Minibinder design against a TetR/AcrR family regulator

The target is the TetR/AcrR family transcriptional regulator C-terminal domain-containing protein from unclassified Bacillota.

Target sequence: MSAYTKQAIKNSFLKLLNDRPLNQVTVKAIVEDCGINRNTFYYHFTDIPSLATEIITERADQIIRQYANPDSPEACLNAAVQFMTENRRAVMHMYRSISHDTVAFYLMQICRHTVEAYAAAAYGDLPLSKEDREILIRFWQCECYGQIVEWLSNDMKYDIQAQFSRLCTFYRGGFEAMARQDADTGIPC

Starting binder: SVLAEALAEVERILEGVEEIDDEAVAQLKEIIFKALRALQASEDESEEAAKKKKKAQTRLVNLAMNLDIHGDAKEGVRTHLRILREYEQ

Folding the sequences together gives this model.
């Protein structure tokens, strides 16, 4: 296995998706663009959805490693928004090529992964009950989902970073207080 | 199990058609979404059960996405069915 080959496949996918709808980004198109055969593609990825998911989750994990900070969750969001904006055509091709009901399940899955990874990075030191951790993760999962869906449904044409920055200002003290309160007082009887 | 029942029904439909048309896609997706909702509603008895459920949910979502983007790509669907059956078995 070559790390260069796997990365070349990911780069080709993103390039092609910025150029055309998702249903036209085929394994054939990718292997021709990369100068590889189909067996080499399948050695690395099961199919196109798996490839897309790996690109998205790797970028999310990279952003979290670089920017996760319990004091400022907005840095991660801003970096994610910047990545999506730089790849606006690819993002919109994905959104428009998948049915709304499938998008709902898919995006909820991505949001869940991202919030779990952020929680591990930002709050791994603070003890939380299993129940309170689930409540917190689900709250942010739904919030991220709702913000992204609204943005995509408006063709990504409003300043989501400005809105979220303001919201994070409102939530900064309350969010940290909730997490600290549970850790300090323990689990209620 | 919910996953095993869903996989068996998906496989039955898949074997009954030569190509996956729009009607088959809609039918298959309804089975997948029903299974996803059932998994979402279930409570996990252990950390290992929760991890297994999460992997199944991921695989089912990817299968639905595969149906949306390929439409009639029967081979792609069979690949996902095989992977999901391995998890169930």
């Amino acid at each position: 296995m070559s790390a260069y080959t796997k990365q070349a496949i990911k780069n080709s996918f993103l390039k092609l998706l910025n150029d055309r709808p998702l249903n036209q980004v085929t394994v054939k198109a990718i292997v021709e663009d990369c100068g590889i055969n189909r067996n080499t593609f399948y050695y690395h990825f099961t199919d196109i959805p798996s490839l897309a998911t790996e690109i998205i989750t790797e970028r999310a994990d990279q952003i979290i490693r670089q920017y996760a900070n319990p004091d400022s969750p907005e840095a991660c969001l801003n970096a994610a928004v910047q990545f999506m904006t730089e790849n606006r055509r690819a993002v919109m091709h994905m959104y428009r090529s998948i049915s709304h009901d499938t998008v709902a399940f898919y995006l909820m899955q991505i949001c869940r992964h991202t919030v779990e990874a952020y929680a591990a990075a930002a709050y791994g030191d603070l003890p939380l009950s299993k129940e309170d951790r689930e409540i917190l993760i689900r709250f942010w999962q739904c919030e991220c989902y709702g913000q992204i869906v609204e943005w995509l449904s408006n063709d990504m044409k409003y300043d989501i970073q400005a809105q979220f920055s303001r919201l994070c200002t409102f939530y900064r003290g309350g969010f940290e207080a909730m997490a600290r309160q549970d850790a300090d007082t323990g689990i209620p009887c | 199990s919910v996953l095993a029942e869903a996989l068996a029904e998906v496989e039955r439909i898949l074997e009954g058609v030569e190509e996956i048309d729009d009607e088959a896609v809609a039918q298959l997706k309804e089975i997948i979404f029903k299974a996803l909702r059932a998994l979402q509603a279930s409570e996990d008895e252990s950390e290992e059960a929760a991890k297994k459920k999460k992997k199944a949910q991921t695989r089912l979502v990817n299968l639905a996405m595969n149906l949306d983007i390929h439409g009639d790509a029967k081979e792609g669907v069979r690949t996902h069915l095989r992977i999901l059956r391995e998890y169930e078995q």

Every structure and binding outcome here is a computer prediction, reflecting a model's assessment of the interface rather than a measurement.

1. T58Y+N62S+A64P ranks worse than the starting design, which remains the incumbent. All three sit in binder helix 3. Y58 reaches target T53 and T57, S62 keeps the asparagine's contact with target P49, and P64 settles against target T102 and F105. However, binder F33 leaves target T102 and binder V61 leaves target F105. Proline lacks a backbone amide hydrogen, so a distorted helix may offset the added contacts.

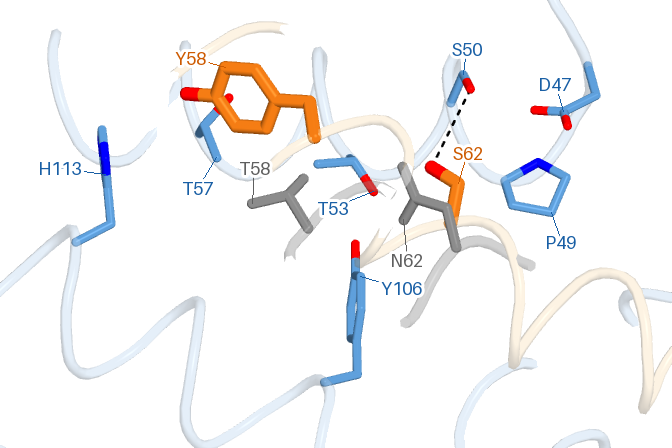
N62S and T58Y near target P49, T53 and T57, with old side chains gray, new ones orange and target residues blue. Dashes in these pictures mark polar contacts in a single prediction; the discussion ignores those that don't recur across predictions.

2. L36R+A64L+D68F brings a large predicted loss, and the model cannot place the binder reliably. In the incumbent, L36 of helix 2 rests on target F105, while D68 of helix 3 hydrogen-bonds to target S99 and T102. Phenylalanine cannot make those bonds, and arginine puts a charge at a hydrophobic contact. Either could be responsible, as could the added bulk at 64.

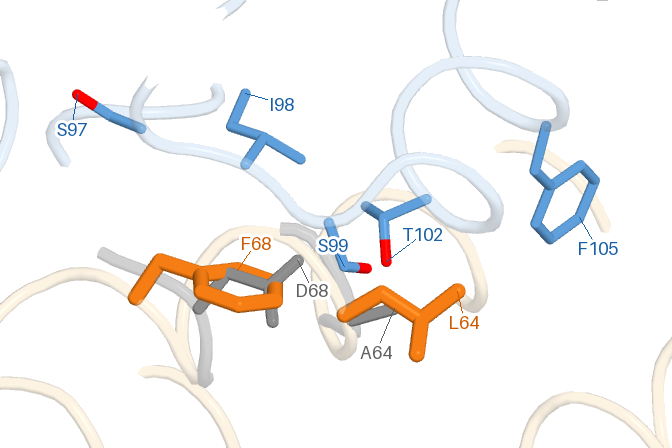
D68F and A64L beside target I98, S99, T102 and F105.

3. T58L+N62Y+M65Y is predicted to bind much more weakly. Y62 spreads over target P49, S50 and T53, hydrogen-bonding to the last, while L58 finds no lasting partner. In helix 3, M65 lay against target P49, I98 and Y106; the tyrosine gains target L22 but gives up Y106. A rigid ring may fit this hydrophobic patch less well than flexible methionine.

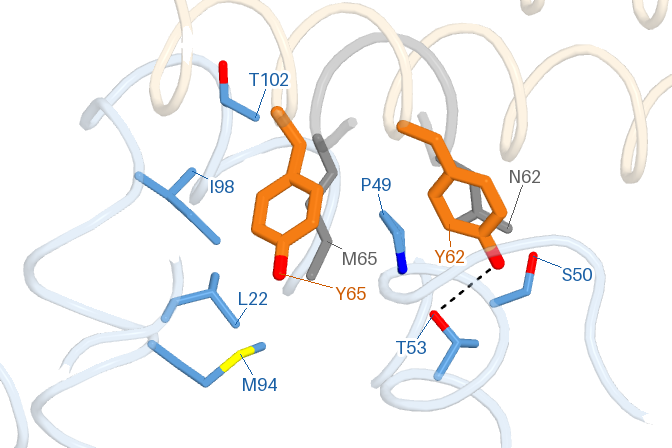
M65Y and N62Y among target L22, P49, T53 and I98.

4. Q57M+V61I+D68E gives a predicted gain and becomes the incumbent. Binder M57 only grazes target Q109, as the glutamine did. I61 keeps the valine's contacts with target F105, Y106 and Q109. E68 preserves the hydrogen bonds to target S99 and T102 and now lies against both. Slightly longer side chains with unchanged chemistry at 61 and 68 may fill the interface better, though neither is tested alone.

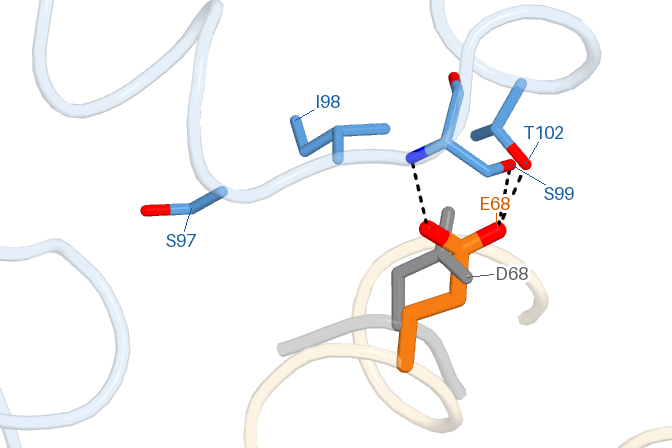
D68E next to target I98, S99 and T102.

5. With F33V+T58Q+I69P, the design ranks far worse and has no dependable docked structure. F33, in helix 2, covered target D101, T102 and F105, a span that valine is probably too small to match. I69, in helix 3, lay against target L22, I48 and P49, and proline could disturb both that contact and the backbone. The effect of T58Q cannot be separated from these.

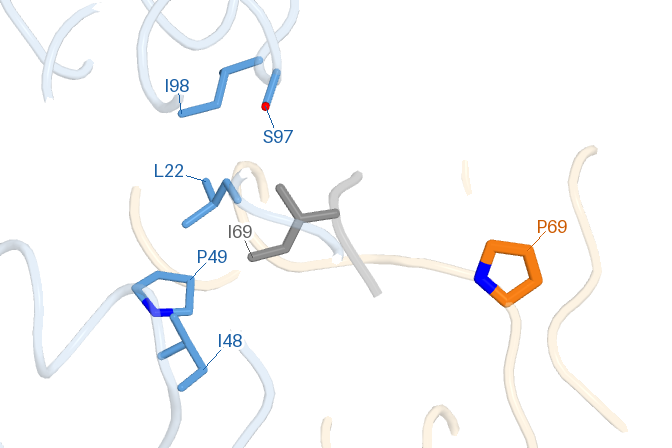
I69P near target L22, I48 and P49, with the variant laid onto the earlier design's pose.

6. L36Q+I61V+A64Q is a predicted loss. Q36 still touches target F105 and Q64 adds a hydrogen bond to target T102, but V61 no longer reaches target Q109. Binder F33, though unchanged, comes away from target D101, T102 and F105. The new polar contact may be poor compensation for the displaced aromatic ring.

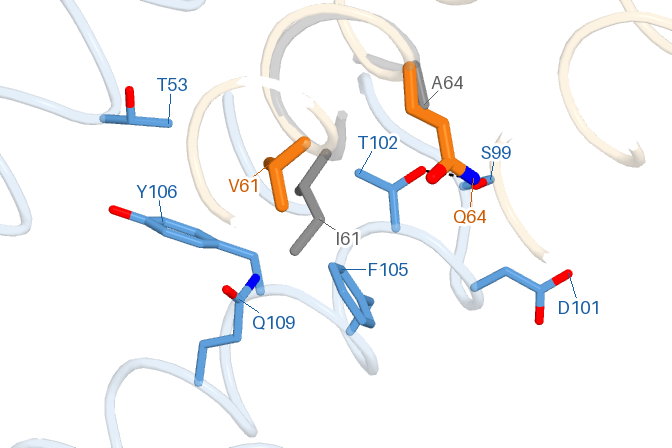
I61V and A64Q facing target T102, F105, Y106 and Q109.

7. T58Q+R59N+I61K is predicted to bind more tightly, and all three mutations are carried into the new incumbent. Where threonine only skimmed the surface, Q58 lies against target E54 and T57 and hydrogen-bonds to T57. N59 surrenders the arginine's bonds to target T46 and S50. K61 trades the isoleucine's broader contact for packing against target Y106, to which its backbone also hydrogen-bonds. Binder K29 gains a salt bridge to target D101 and a hydrogen bond to target T102. Glutamine's reach and amide plausibly suit this polar stretch of target helix, but T58Q also appeared in design 5, so it is no guarantee of a gain.

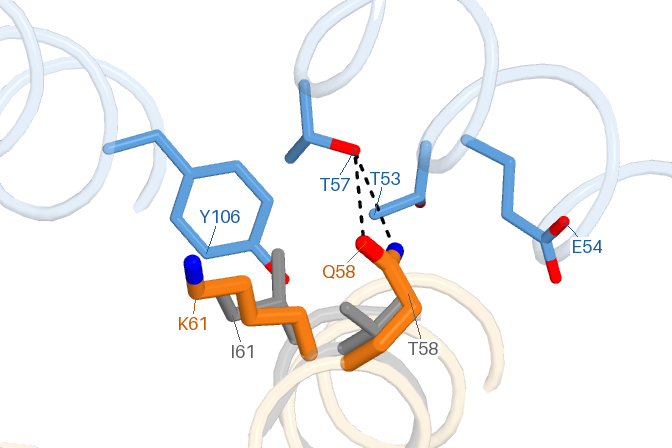
I61K and T58Q by target E54, T57 and Y106, with the old binder laid onto the new pose.

8. A large predicted loss follows K29R+R37E+K61E. In helix 2, R29 keeps the hydrogen bonds to target S99 and T102 but not the salt bridge to target D101, and E37 retains little of the arginine's contact with target F105. E61 moves from target Y106 to F105 and Q109, while binder Q58 loses its bond to target T57. Two charge reversals near aromatic rings, with acidic target residues also in the area, are a plausible liability.

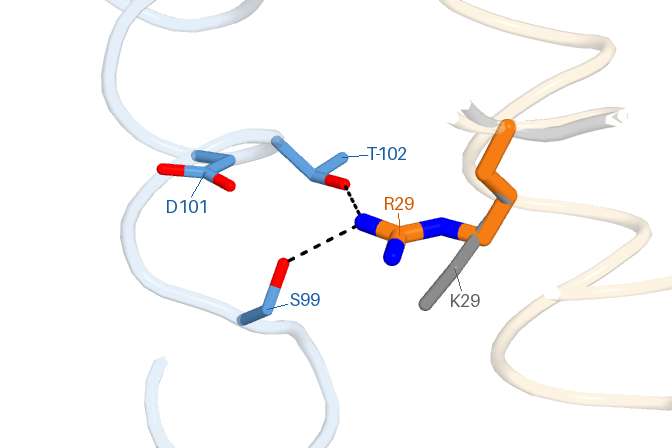
K29R at target S99, D101 and T102, with the old binder laid onto the new pose.

9. K29Q+K61V+T79H ranks worse than the incumbent. Neutral Q29 loses the lysine's salt bridge and hydrogen bonds, keeping only a faint contact with target T102. V61 returns to target F105, Y106 and Q109, and H79 in helix 4 leans on target T46. Binder Q58 again loses its bond to target T57. The extra packing apparently does not replace the missing polar contacts.

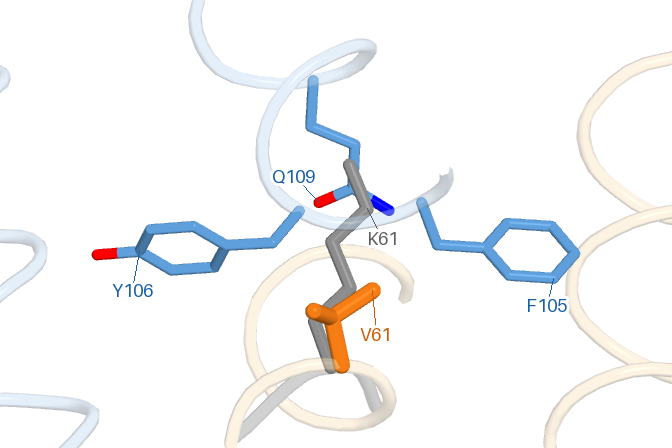
K61V against target F105, Y106 and Q109, with the old binder laid onto the new pose.

10. K29L+F33V+R37K ranks far worse, and the binder's placement becomes uncertain. These mutations run along one face of helix 2. Leucine cannot reproduce the bonds from K29 to target S99, D101 and T102, valine removes the ring that met target T102 and F105, and lysine lacks the flat guanidinium of R37, another partner of F105. The helix probably loses much of its hold.

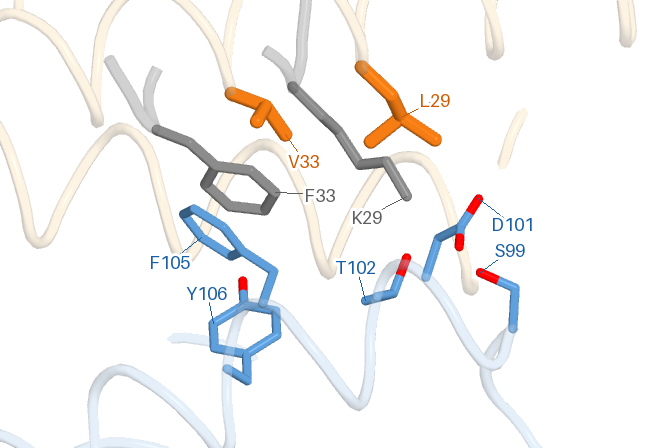
F33V and K29L near target S99, D101, T102 and F105.

11. For F33W+R37L+K61R, predicted binding is much weaker. Neither W33 nor L37 stays in contact with the target, whereas both original residues met target F105. R61 keeps the backbone bond to target Y106 and packs against F105, but binder K29 loses its salt bridge. A larger aromatic at 33 does not secure the contact here, suggesting that shape matters as well as hydrophobicity.

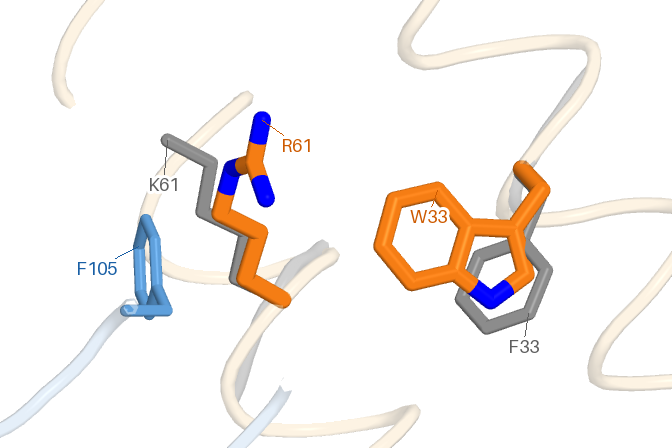
K61R and F33W around target F105, with the old binder laid onto the new pose.

12. Q58H+E68N+I83F produces a large predicted loss, with no trustworthy model of the complex. Q58 bonded to target T57, E68 to target S99 and T102, and I83 of helix 4 rested on target T46. Asparagine removes a possible repulsion between E68 and target D101, but its amide may be a poorer acceptor than a carboxylate for the target's loop. The rings introduced at 58 and 83 could also contribute.

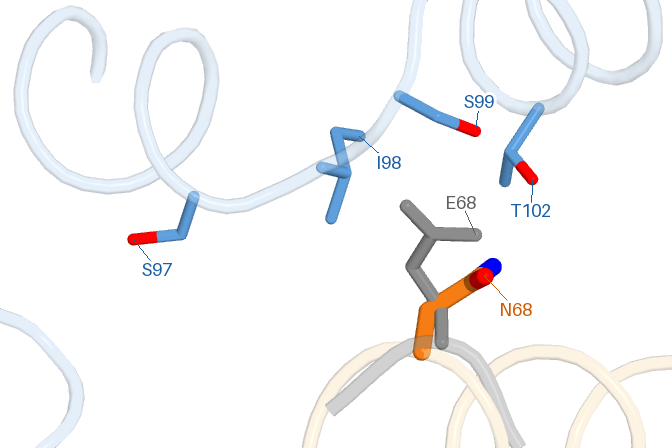
E68N by target I98, S99 and T102, with the variant laid onto the earlier design's pose.

13. K29P+F33V+R37K also ranks far worse and yields no reliable binding geometry. It differs from design 10 only at 29, where proline, like leucine, cannot pair with target D101 and may also bend helix 2. Because both designs carry F33V+R37K, weakened contact with target F105 could account for both results.

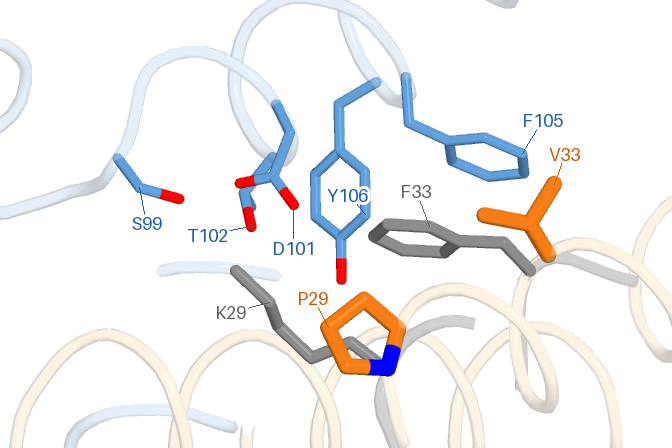
K29P and F33V near target D101, T102 and F105, with the variant laid onto the earlier design's pose.

14. F33L+M65Y+E68H is predicted to bind far more weakly, and its position on the target is unresolved. The incumbent's M65 nestles among target P49, M94, I98 and Y106, where tyrosine may be too wide. Leucine at 33 offers no ring to target F105, and histidine is unlikely to copy the glutamate's bonds to target S99 and T102. With all three sites altered, no single cause stands out.

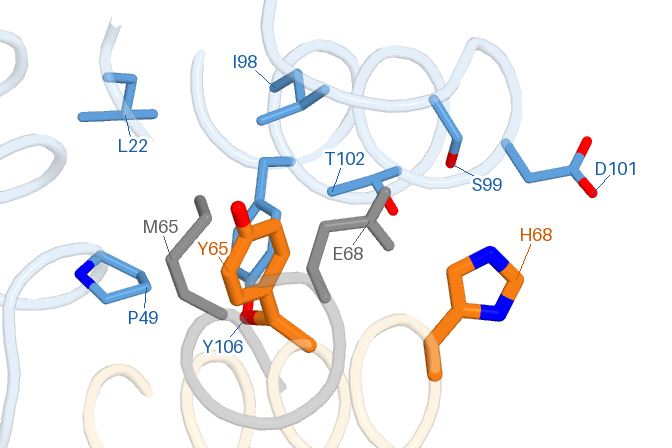
M65Y and E68H beside target P49, I98, S99, T102 and Y106.

15. Q58L+N62H+M65L is another large predicted loss, again without a credible docked model. Leucine at 58 cannot hydrogen-bond to target T57, and histidine replaces an asparagine that touched target S50 and bonded to target E54. L65 remains hydrophobic but is branched and shorter. Together with the tyrosine variants, this hints that the patch favors methionine's slender chain.

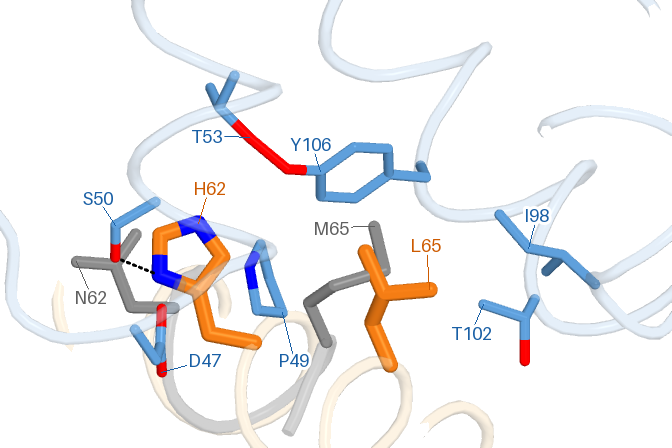
M65L and N62H near target P49, S50, I98 and Y106.

16. The design with N62H+I69Y+I83H ranks far worse, and the model settles on no clear arrangement. I69 met target L22 and P49, and I83 met target T46. Both compact aliphatic side chains become rings with polar groups, which may crowd these contacts. The bond from binder N62 to target E54 is at risk as well.

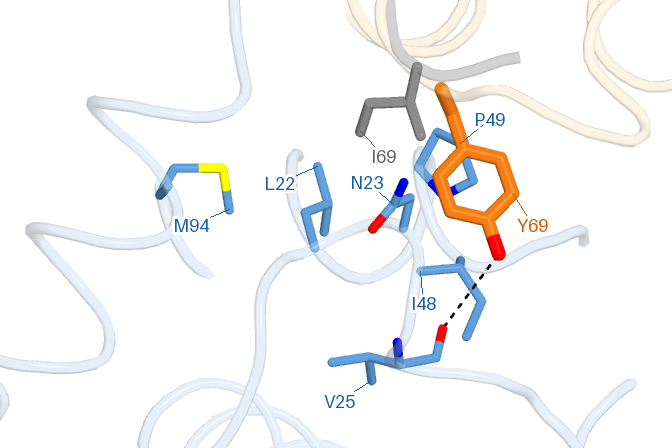
I69Y next to target L22, I48 and P49.

17. R37I+N62S+H80S brings much weaker predicted binding and an indeterminate pose. Each mutation shortens a contacting side chain: R37 lay on target F105, N62 bonded to target E54, and H80 of helix 4 touched target T46 and bonded to target D47. Serine can hydrogen-bond, but it may not reach the same partners.

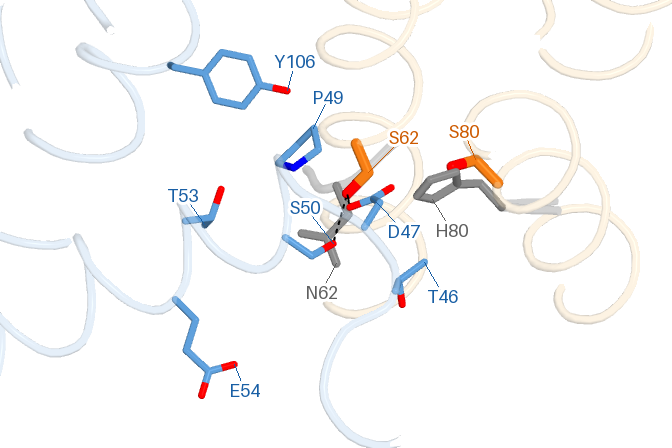
N62S and H80S near target T46, D47, S50 and E54.

18. N66V+T79S+I83L ranks far worse. In helix 3, V66 keeps the contact with target P49 but cannot make the asparagine's hydrogen bond to target D47. S79 and L83 both loosen contact with target T46. Binder N62 also loses its bond to target E54, and binder M65 leaves target M94. Modest changes beside the target's T46–D47 loop seem to unsettle the seating of helix 3.

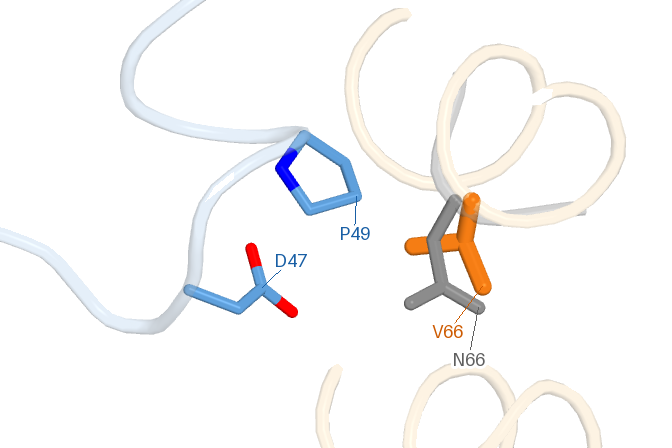
N66V beside target D47 and P49.

Design 7 is the best overall, combining Q57M+T58Q+R59N+V61K+D68E relative to the start. It ranks far better than the starting binder, and its interface is predicted with confidence.

Final binder: SVLAEALAEVERILEGVEEIDDEAVAQLKEIIFKALRALQASEDESEEAAKKKKKAMQNLKNLAMNLEIHGDAKEGVRTHLRILREYEQ

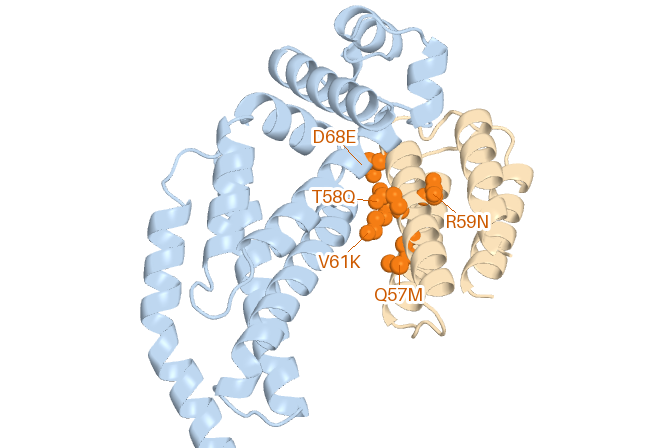
The final complex, with the target pale blue, the binder pale orange and side chains that differ from the start as orange spheres.

For this target, the predictions favor hydrophobic packing bordered by polar side chains of the right reach. Because mutations always come in groups, the preference at each position is an inference. On binder helix 3, flexible M65 suits the patch formed by target P49, M94, I98 and Y106, with aliphatic I69 against target L22 and P49 and K61 alongside target Y106. A carboxylate at 68, glutamate in the best design, accepts hydrogen bonds from target S99 and T102. Amides at binder 58, 62 and 66 pair with target T57, E54 and D47, respectively.

On helix 2, the favored arrangement has F33, L36 and R37 gathered around target F105, with K29 bonding to target S99, D101 and T102. On helix 4, H80 bonds to target D47 and joins I83 against target T46.

The predictions argue against prolines in the contacting helices, resizing F33 or M65, losing the carboxylate at 68, placing acidic residues at 37 and 61 together, and exchanging the hydrogen-bonding amides for hydrophobic or ring-bearing side chains. A new contact tends not to help when established ones are lost along with it.